Biochemist: The target is a HicB family protein from Negativicutes: MKEDLQYYMSLPYREVIEADPSGGFVGHIAELPGCITQAETKTALLDLLDDAKEEWLAAALEDGVAIPEPARAEDYSGRFNLRLPKSLHKDLALTAKMEGVSLNQLAMCLIAGGLKASAAKQ

The starting antibody Fv, with heavy (HC) and light (LC) chains each numbered sequentially, is: VH: QVQLVQSGAEVKKPGSSVKVSCKASGGTRSSPLISWVRQAPGQGLEYLGEVYIKRGITNYNKKFKGRVTITADKSTSTAYMELSSLRSEDTAVYYCARGAPSRNENPRDFAYWGQGTMVTVSS VL: DVVMTQSPLSLPVTLGQPASISCRSSQSLVGIFGITNLNWFQQRPGQSPRRLIYKASNRSSGVPDRFSGSGSGTDFTLKISRVEAEDVGVYYCMQNRTLQITFGQGTKLEIK

Backbone model:
Amino acid sequence: MKEDLQYYMSLPYREVIEADPSGGFVGHIAELPGCITQAETKTALLDLLDDAKEEWLAAALEDGVAIPEPARAEDYSGRFNLRLPKSLHKDLALTAKMEGVSLNQLAMCLIAGGLKASAAKQ
Amino acid sequence: QVQLVQSGAEVKKPGSSVKVSCKASGGTRSSPLISWVRQAPGQGLEYLGEVYIKRGITNYNKKFKGRVTITADKSTSTAYMELSSLRSEDTAVYYCARGAPSRNENPRDFAYWGQGTMVTVSS
Amino acid sequence: DVVMTQSPLSLPVTLGQPASISCRSSQSLVGIFGITNLNWFQQRPGQSPRRLIYKASNRSSGVPDRFSGSGSGTDFTLKISRVEAEDVGVYYCMQNRTLQITFGQGTKLEIK
Repeated sequence: MKEDLQYYMSLPYREVIEADPSGGFVGHIAELPGCITQAETKTALLDLLDDAKEEWLAAALEDGVAIPEPARAEDYSGRFNLRLPKSLHKDLALTAKMEGVSLNQLAMCLIAGGLKASAAKQ
Repeated sequence: QVQLVQSGAEVKKPGSSVKVSCKASGGTRSSPLISWVRQAPGQGLEYLGEVYIKRGITNYNKKFKGRVTITADKSTSTAYMELSSLRSEDTAVYYCARGAPSRNENPRDFAYWGQGTMVTVSS
Repeated sequence: DVVMTQSPLSLPVTLGQPASISCRSSQSLVGIFGITNLNWFQQRPGQSPRRLIYKASNRSSGVPDRFSGSGSGTDFTLKISRVEAEDVGVYYCMQNRTLQITFGQGTKLEIK
């Protein structure tokens, strides 16, 4: 069964916004190549990004090409293998012991914190 | 088929205003971005501004902000450009333009142009 | 504003010979995703402009393959491999990297 425009419009595509040094703002949809727009204000940009997304998706459906979908949490197992320098592994293990948590629990908290800090700086 | 049809030629006196229309038609699902460009006789092309017909959202060339007003009527898919306080230097052909209705093209990659509207400003 | 400078401004060419038009921008036209925001237009006498090239190197539908665009960053070239009589007109480059869209001065191509 083919998905329609309404289905894709409901998906949580990521809207990326940047200030332009020449003035105004540029925005794009991360998962949709070439889905880009510009405006003088962020408010106008968000409206125009939604319109650009709709136009992009409608054209893709008309052309019959595959449409990228945003990543979903259920696409990931939550497991991966991490290799660490021995000194970092020791520090992590000792810190986990001092805090009374598992090494896995401490690593998860540090990763979550690091991701938040990275997003805040962007 | 994408088509941009503009209103007819105008003769105006200095100090007055002119309003040029551009009707967009053809195979697009959403209302287009319409841009305005002018060309004085024997001169190059000069960008004036733009309007997203669906939302009425505009951007202007800073040189003309204050004298140019660009509007849209969504129900007729028509953009309007009004230039006020006309001077003889505003004598030009005024074009509207838009991008292709393709996900691979920028709406400001002017793939389609109107036929042009001659505006003559003389005493 | 981004200044667009074309050369030459006048280009007399013999039929069947190649032609080359240069366009230089005062700043890089490379935007998000590495896309180069440069267009080339042809304006035949008495006609509206016609897009030839978009994104520096992509030929528009219906444009003969004797037209090609190249360049990146700030230096761009439009080439016509074999000039034909119908190629007479003025050629413009345009940047849309910024909302303050600007054009080059134009290059008038004439047949000798």

Structural biologist: Every structure, and every verdict on whether a replacement helps, harms or preserves binding, is computed rather than measured.

Biochemist: What does HC p.Arg108Met do?

Structural biologist: It ranks worse than the starting design, our parent sequence. HC Arg108, in CDR-H3, only grazes target Gln38, yet with uncharged methionine there the antibody cannot be placed reliably. So slight a contact does not explain the loss.

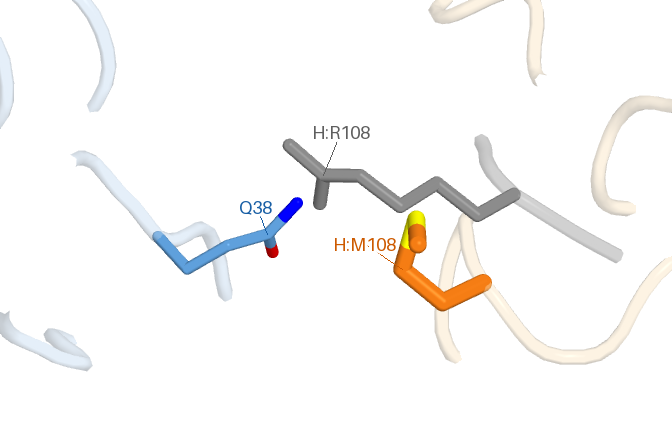
HC p.Arg108Met beside target Gln38, with the old side chain gray, the new one orange and the target blue. In every panel, a dashed line is a polar contact in that particular model; the description keeps to bonds found in a majority of the models.

Biochemist: And HC p.Tyr52Leu + p.Arg55Glu, in CDR-H2?

Structural biologist: That mutant ranks about level, so the parent sequence stays. HC Leu52 keeps tyrosine's contact with target Leu48 and adds Asp51, but loses the hydrogen bond to Thr37. HC Glu55 gives up salt bridges to target Asp47 and Asp51 and puts a like charge beside Asp47. The antibody shifts, and new contacts, including a salt bridge from HC Arg29 to target Glu54, may compensate.

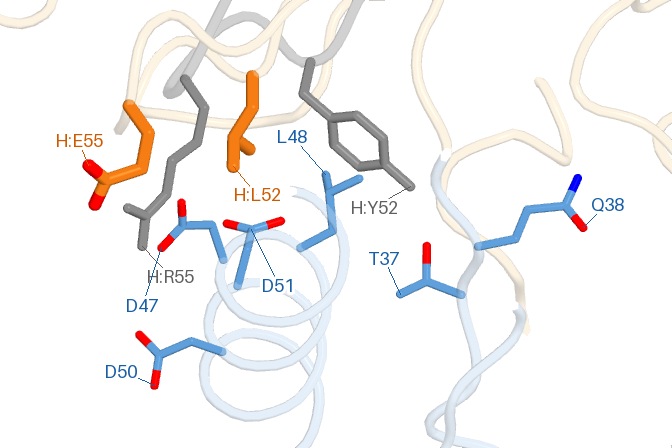
HC p.Tyr52Leu + p.Arg55Glu with target Thr37, Asp47, Leu48 and Asp51.

Biochemist: What about LC p.Arg97Ala, in CDR-L3?

Structural biologist: Predicted binding is about unchanged, and it is not kept. Arginine's salt bridge to target Asp20 disappears, while the alanine backbone hydrogen-bonds to target Gln38. That charge pair seems dispensable.

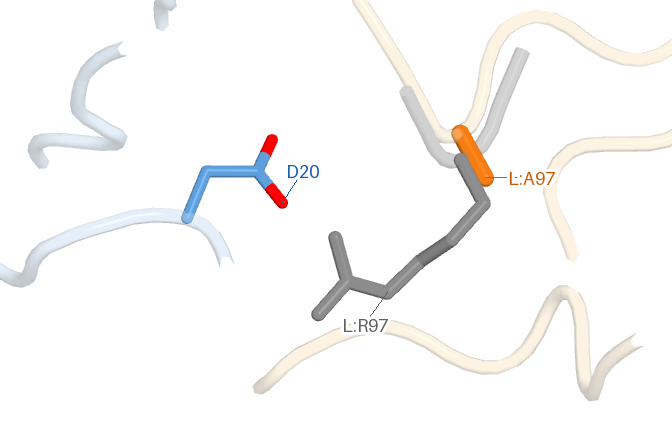
LC p.Arg97Ala beside target Asp20.

Biochemist: How does HC p.Arg103Tyr fare?

Structural biologist: It roughly ties with the parent sequence, which stays. This CDR-H3 arginine rests against target Trp56. Tyrosine keeps that contact, adds a backbone hydrogen bond to it, and reaches target Ala59, Ala60 and Val65. Covering more of this nonpolar patch brings no evident gain.

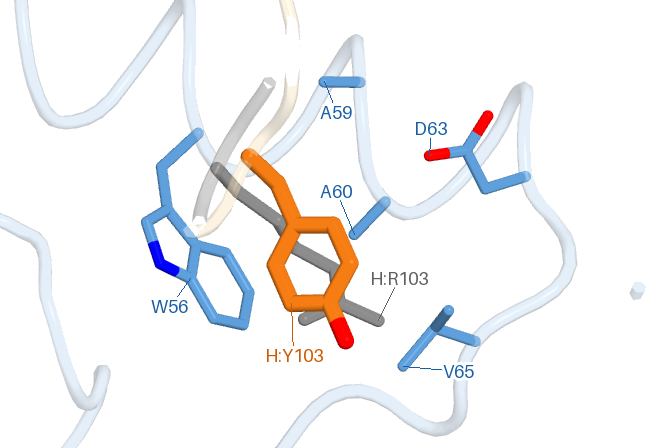
HC p.Arg103Tyr with target Trp56, Ala59, Ala60, Asp63 and Val65.

Biochemist: And HC p.Arg108Phe + LC p.Leu99Thr?

Structural biologist: The pair comes out behind in the prediction. Beforehand, HC Arg108 brushes target Gln38, and LC Leu99 in CDR-L3 lies along target Gln38, Ala39 and Glu40. The mutant has no dependable modelled arrangement, so its contacts are unknown, and either replacement could be responsible.

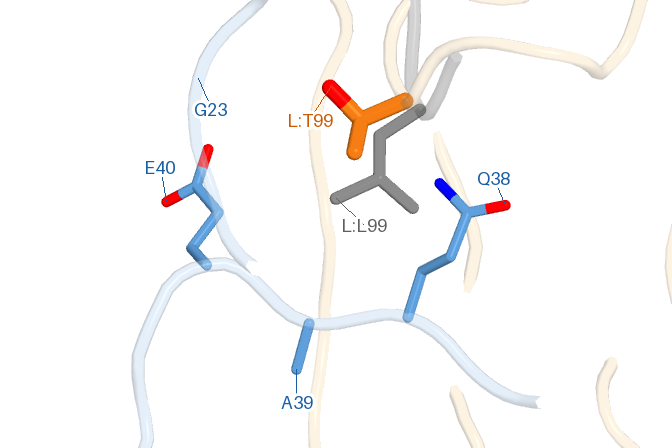
LC p.Leu99Thr, laid onto the parent sequence's pose, with target Gln38, Ala39 and Glu40.

Biochemist: What happens with HC p.Ile57His + p.Arg108Tyr?

Structural biologist: It is predicted to bind worse. HC Ile57, in CDR-H2, makes nonpolar contact with Ala44 and Leu48 on a target helix, but the mutant's placement is too uncertain to read. Every mutant lacking HC Arg108 shares that problem, suggesting the arginine matters, though histidine may contribute here.

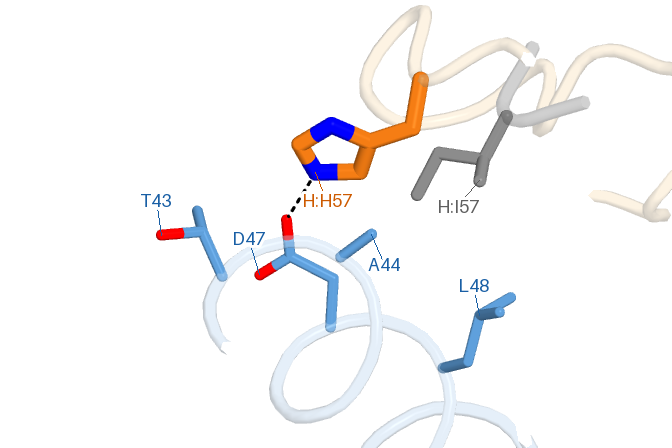
HC p.Ile57His with target Thr43, Ala44, Asp47 and Leu48.

Biochemist: And HC p.Arg29Lys + p.Ile57Thr?

Structural biologist: This scores below the parent sequence, again without a trustworthy placement. HC Arg29, in CDR-H1, has no consistent contact beforehand. Smaller, polar threonine may suit target Ala44 and Leu48 less than isoleucine does, but the two effects cannot be separated.

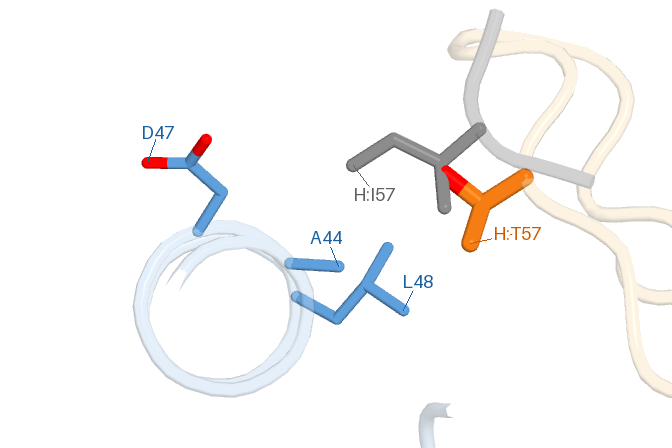
HC p.Ile57Thr with target Ala44, Asp47 and Leu48.

Biochemist: What does LC p.Phe33Gln do, in CDR-L1?

Structural biologist: It comes out far ahead in the prediction and becomes the parent sequence. Phenylalanine lies against target His28 and Ile36. Glutamine keeps the Ile36 contact and hydrogen-bonds to the backbone of target Gly34, which a phenyl ring cannot do. That bond plausibly helps, as may new contacts from LC Ile32 to target Ile36 and HC Ser30 to target Glu55.

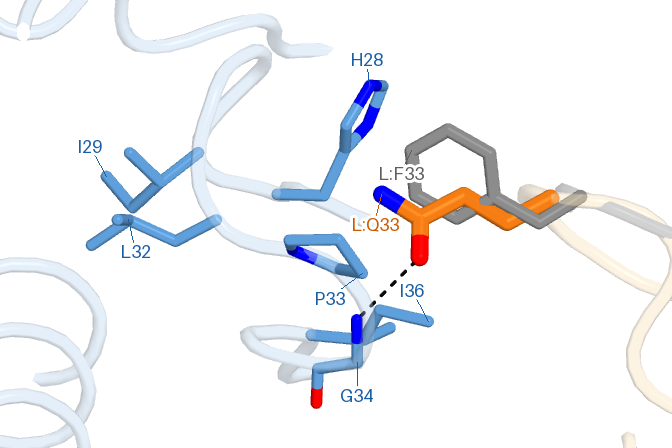
LC p.Phe33Gln with target His28, Pro33, Gly34 and Ile36.

Biochemist: How about HC p.Asn104Asp + p.Glu105Phe?

Structural biologist: The ranking hardly moves, so neither is carried forward. Neither original CDR-H3 residue engages the target steadily, nor does the new aspartate. Phenylalanine reaches target Ala52 and Glu55, but HC Arg55 loses its salt bridge to target Asp51, and HC Tyr52 switches its hydrogen bond from target Thr37 to Asp51. Gains and losses may cancel.

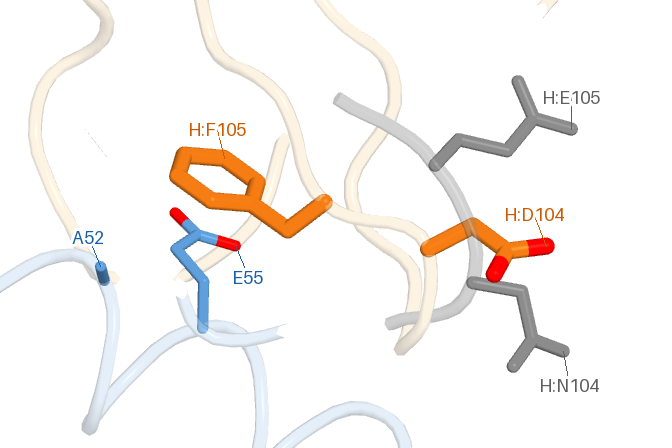
HC p.Asn104Asp + p.Glu105Phe with target Ala52 and Glu55.

Biochemist: And HC p.Arg55Asn + LC p.Thr98Ile?

Structural biologist: That ranks worse. HC Asn55 offers a hydrogen bond to target Asp47 in place of salt bridges to Asp47 and Asp51, and HC Ile57 loses touch with target Leu48. LC position 98 only skims target Ser22 and Gln38 with either residue. Lost charge pairing may hurt, but it is not isolated, and the earlier mutant with HC Glu55 holds level in a shifted pose.

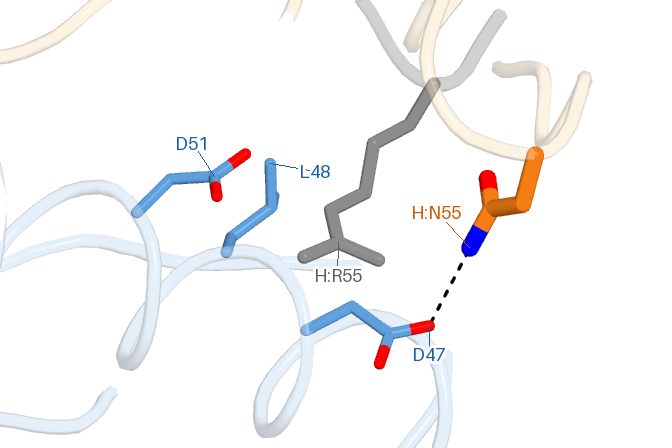
HC p.Arg55Asn with target Asp47, Leu48 and Asp51.

Biochemist: What about HC p.Asn106Ser + LC p.Gln33Asp?

Structural biologist: Binding is predicted to be worse. HC position 106 has no stable contact either way. LC Asp33 still touches target Ile36 but loses the bond to Gly34, and LC Ile32 leaves target Ile36. The contacts point toward the aspartate, though this pair cannot establish that.

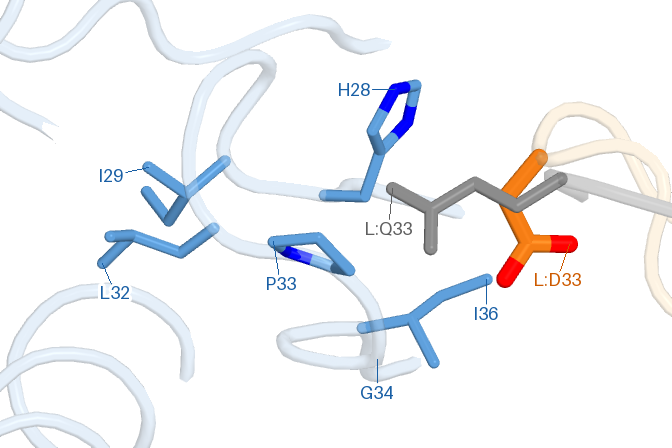
LC p.Gln33Asp with target His28, Pro33, Gly34 and Ile36.

Biochemist: And HC p.Gly99Glu + p.Asn106Ser, in CDR-H3?

Structural biologist: This mutant scores above the parent sequence and takes its place. Neither position contacts the target steadily, before or after. Elsewhere, HC Arg29 trades contact with target Ala58 for a salt bridge to Glu55, which the HC Ser30 backbone now also hydrogen-bonds. The effect may be indirect, through loop shape, and neither replacement earns sole credit.

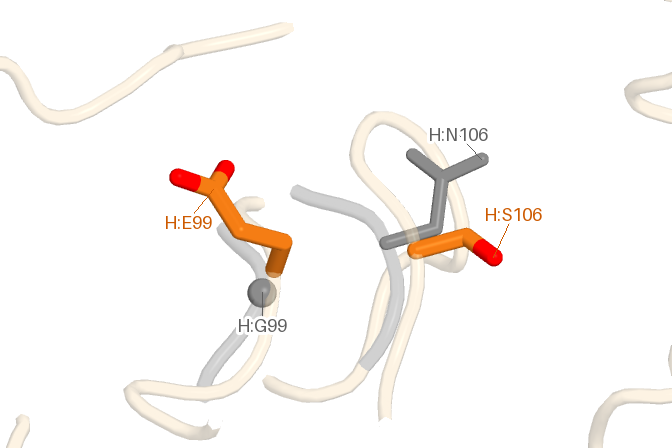
HC p.Gly99Glu + p.Asn106Ser, with no target residue near enough to draw.

Biochemist: What does LC p.Gln33Asp do alone on this background?

Structural biologist: It comes out behind in the prediction. Glutamine touches target Pro33 and Ile36 and bonds to the Gly34 backbone, whereas aspartate rests only on target His28. LC Ile32 again loses target Ile36. Aspartate is shorter, charged and lacks an amide hydrogen-bond donor, any of which could explain the poorer fit.

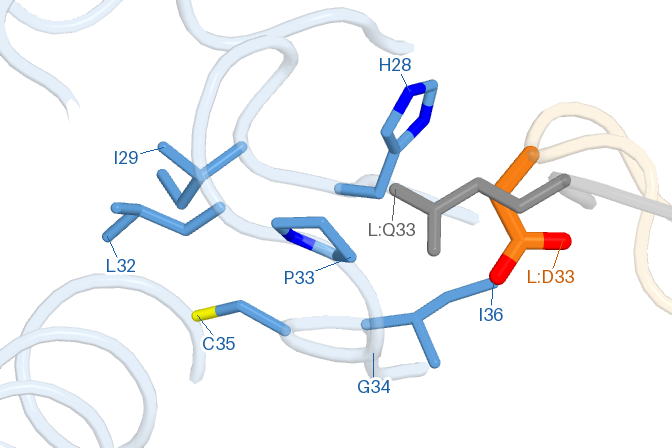
LC p.Gln33Asp with target His28, Pro33, Gly34, Cys35 and Ile36.

Biochemist: How does HC p.Ile53Pro + p.Glu105Phe fare?

Structural biologist: It ranks worse. HC position 53 makes no lasting contact either way. Unlike the glutamate, HC Phe105 touches target Ala52 and forms a backbone-to-backbone hydrogen bond with target Gly34. However, HC Ser30 and Ser31 lose their backbone bonds to target Glu55. Proline may distort CDR-H2, but its effect is not isolated.

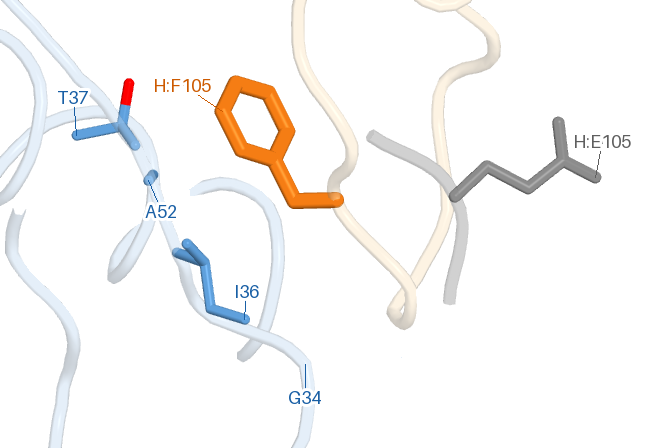
HC p.Glu105Phe, with the old binder laid onto the new pose, near target Gly34, Ile36, Thr37 and Ala52.

Biochemist: And HC p.Phe110Leu + LC p.Asn37Phe?

Structural biologist: It scores about the same and is not adopted. Neither original residue holds a target contact, nor does HC Leu110, while LC Phe37 merely brushes target Ile36. LC Gln33 gains a hydrogen bond to target His28, without evident benefit.

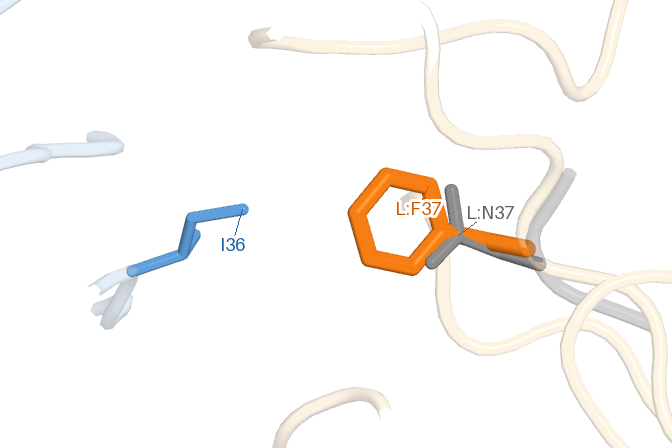
LC p.Asn37Phe beside target Ile36.

Biochemist: Which design ranks best overall?

Structural biologist: The one carrying HC p.Gly99Glu + p.Asn106Ser + LC p.Phe33Gln. It is predicted to bind far better than the start, with moderate confidence in the modelled interface. Its sequence is: VH: QVQLVQSGAEVKKPGSSVKVSCKASGGTRSSPLISWVRQAPGQGLEYLGEVYIKRGITNYNKKFKGRVTITADKSTSTAYMELSSLRSEDTAVYYCAREAPSRNESPRDFAYWGQGTMVTVSS VL: DVVMTQSPLSLPVTLGQPASISCRSSQSLVGIQGITNLNWFQQRPGQSPRRLIYKASNRSSGVPDRFSGSGSGTDFTLKISRVEAEDVGVYYCMQNRTLQITFGQGTKLEIK

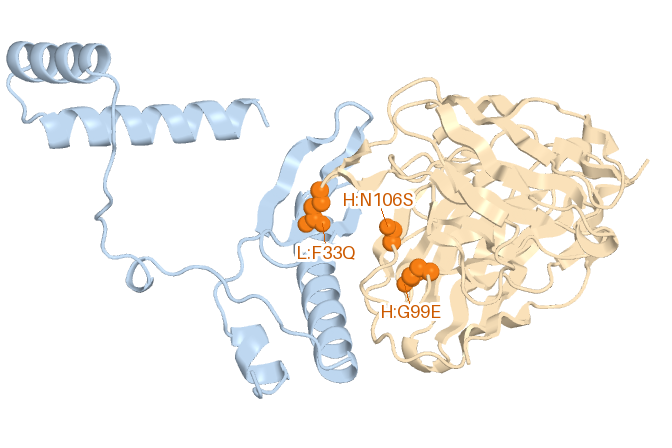
The whole final complex, with the target pale blue, the binder pale orange and side chains that differ from the start as orange spheres.

Biochemist: What does this target want from a binder?

Structural biologist: Most clearly, the predictions favor glutamine at LC 33, reaching the target's Gly34 backbone, over phenylalanine or aspartate. They also favor HC Glu99 and Ser106 together, although neither makes steady contact.

In the favored model, basic and polar side chains meet the target's acidic helix: HC Lys54 and Arg55 pair with Asp51, Arg55 also with Asp47, and HC Arg29, Ser30 and Ser31 engage Glu55. Nonpolar contact comes from HC Tyr52 and Ile57 on target Leu48, LC Ile32 on target Val26 and Ile36, and LC Leu99 along target Gln38 to Glu40.

LC 97 tolerates alanine and HC 103 tyrosine, but extra contact alone does not ensure a better rank. The predictions argue against replacing HC Arg108. More tentatively, since the evidence comes from paired replacements, they disfavor polar residues at HC 57 or LC 99, asparagine at HC 55 and proline at HC 53.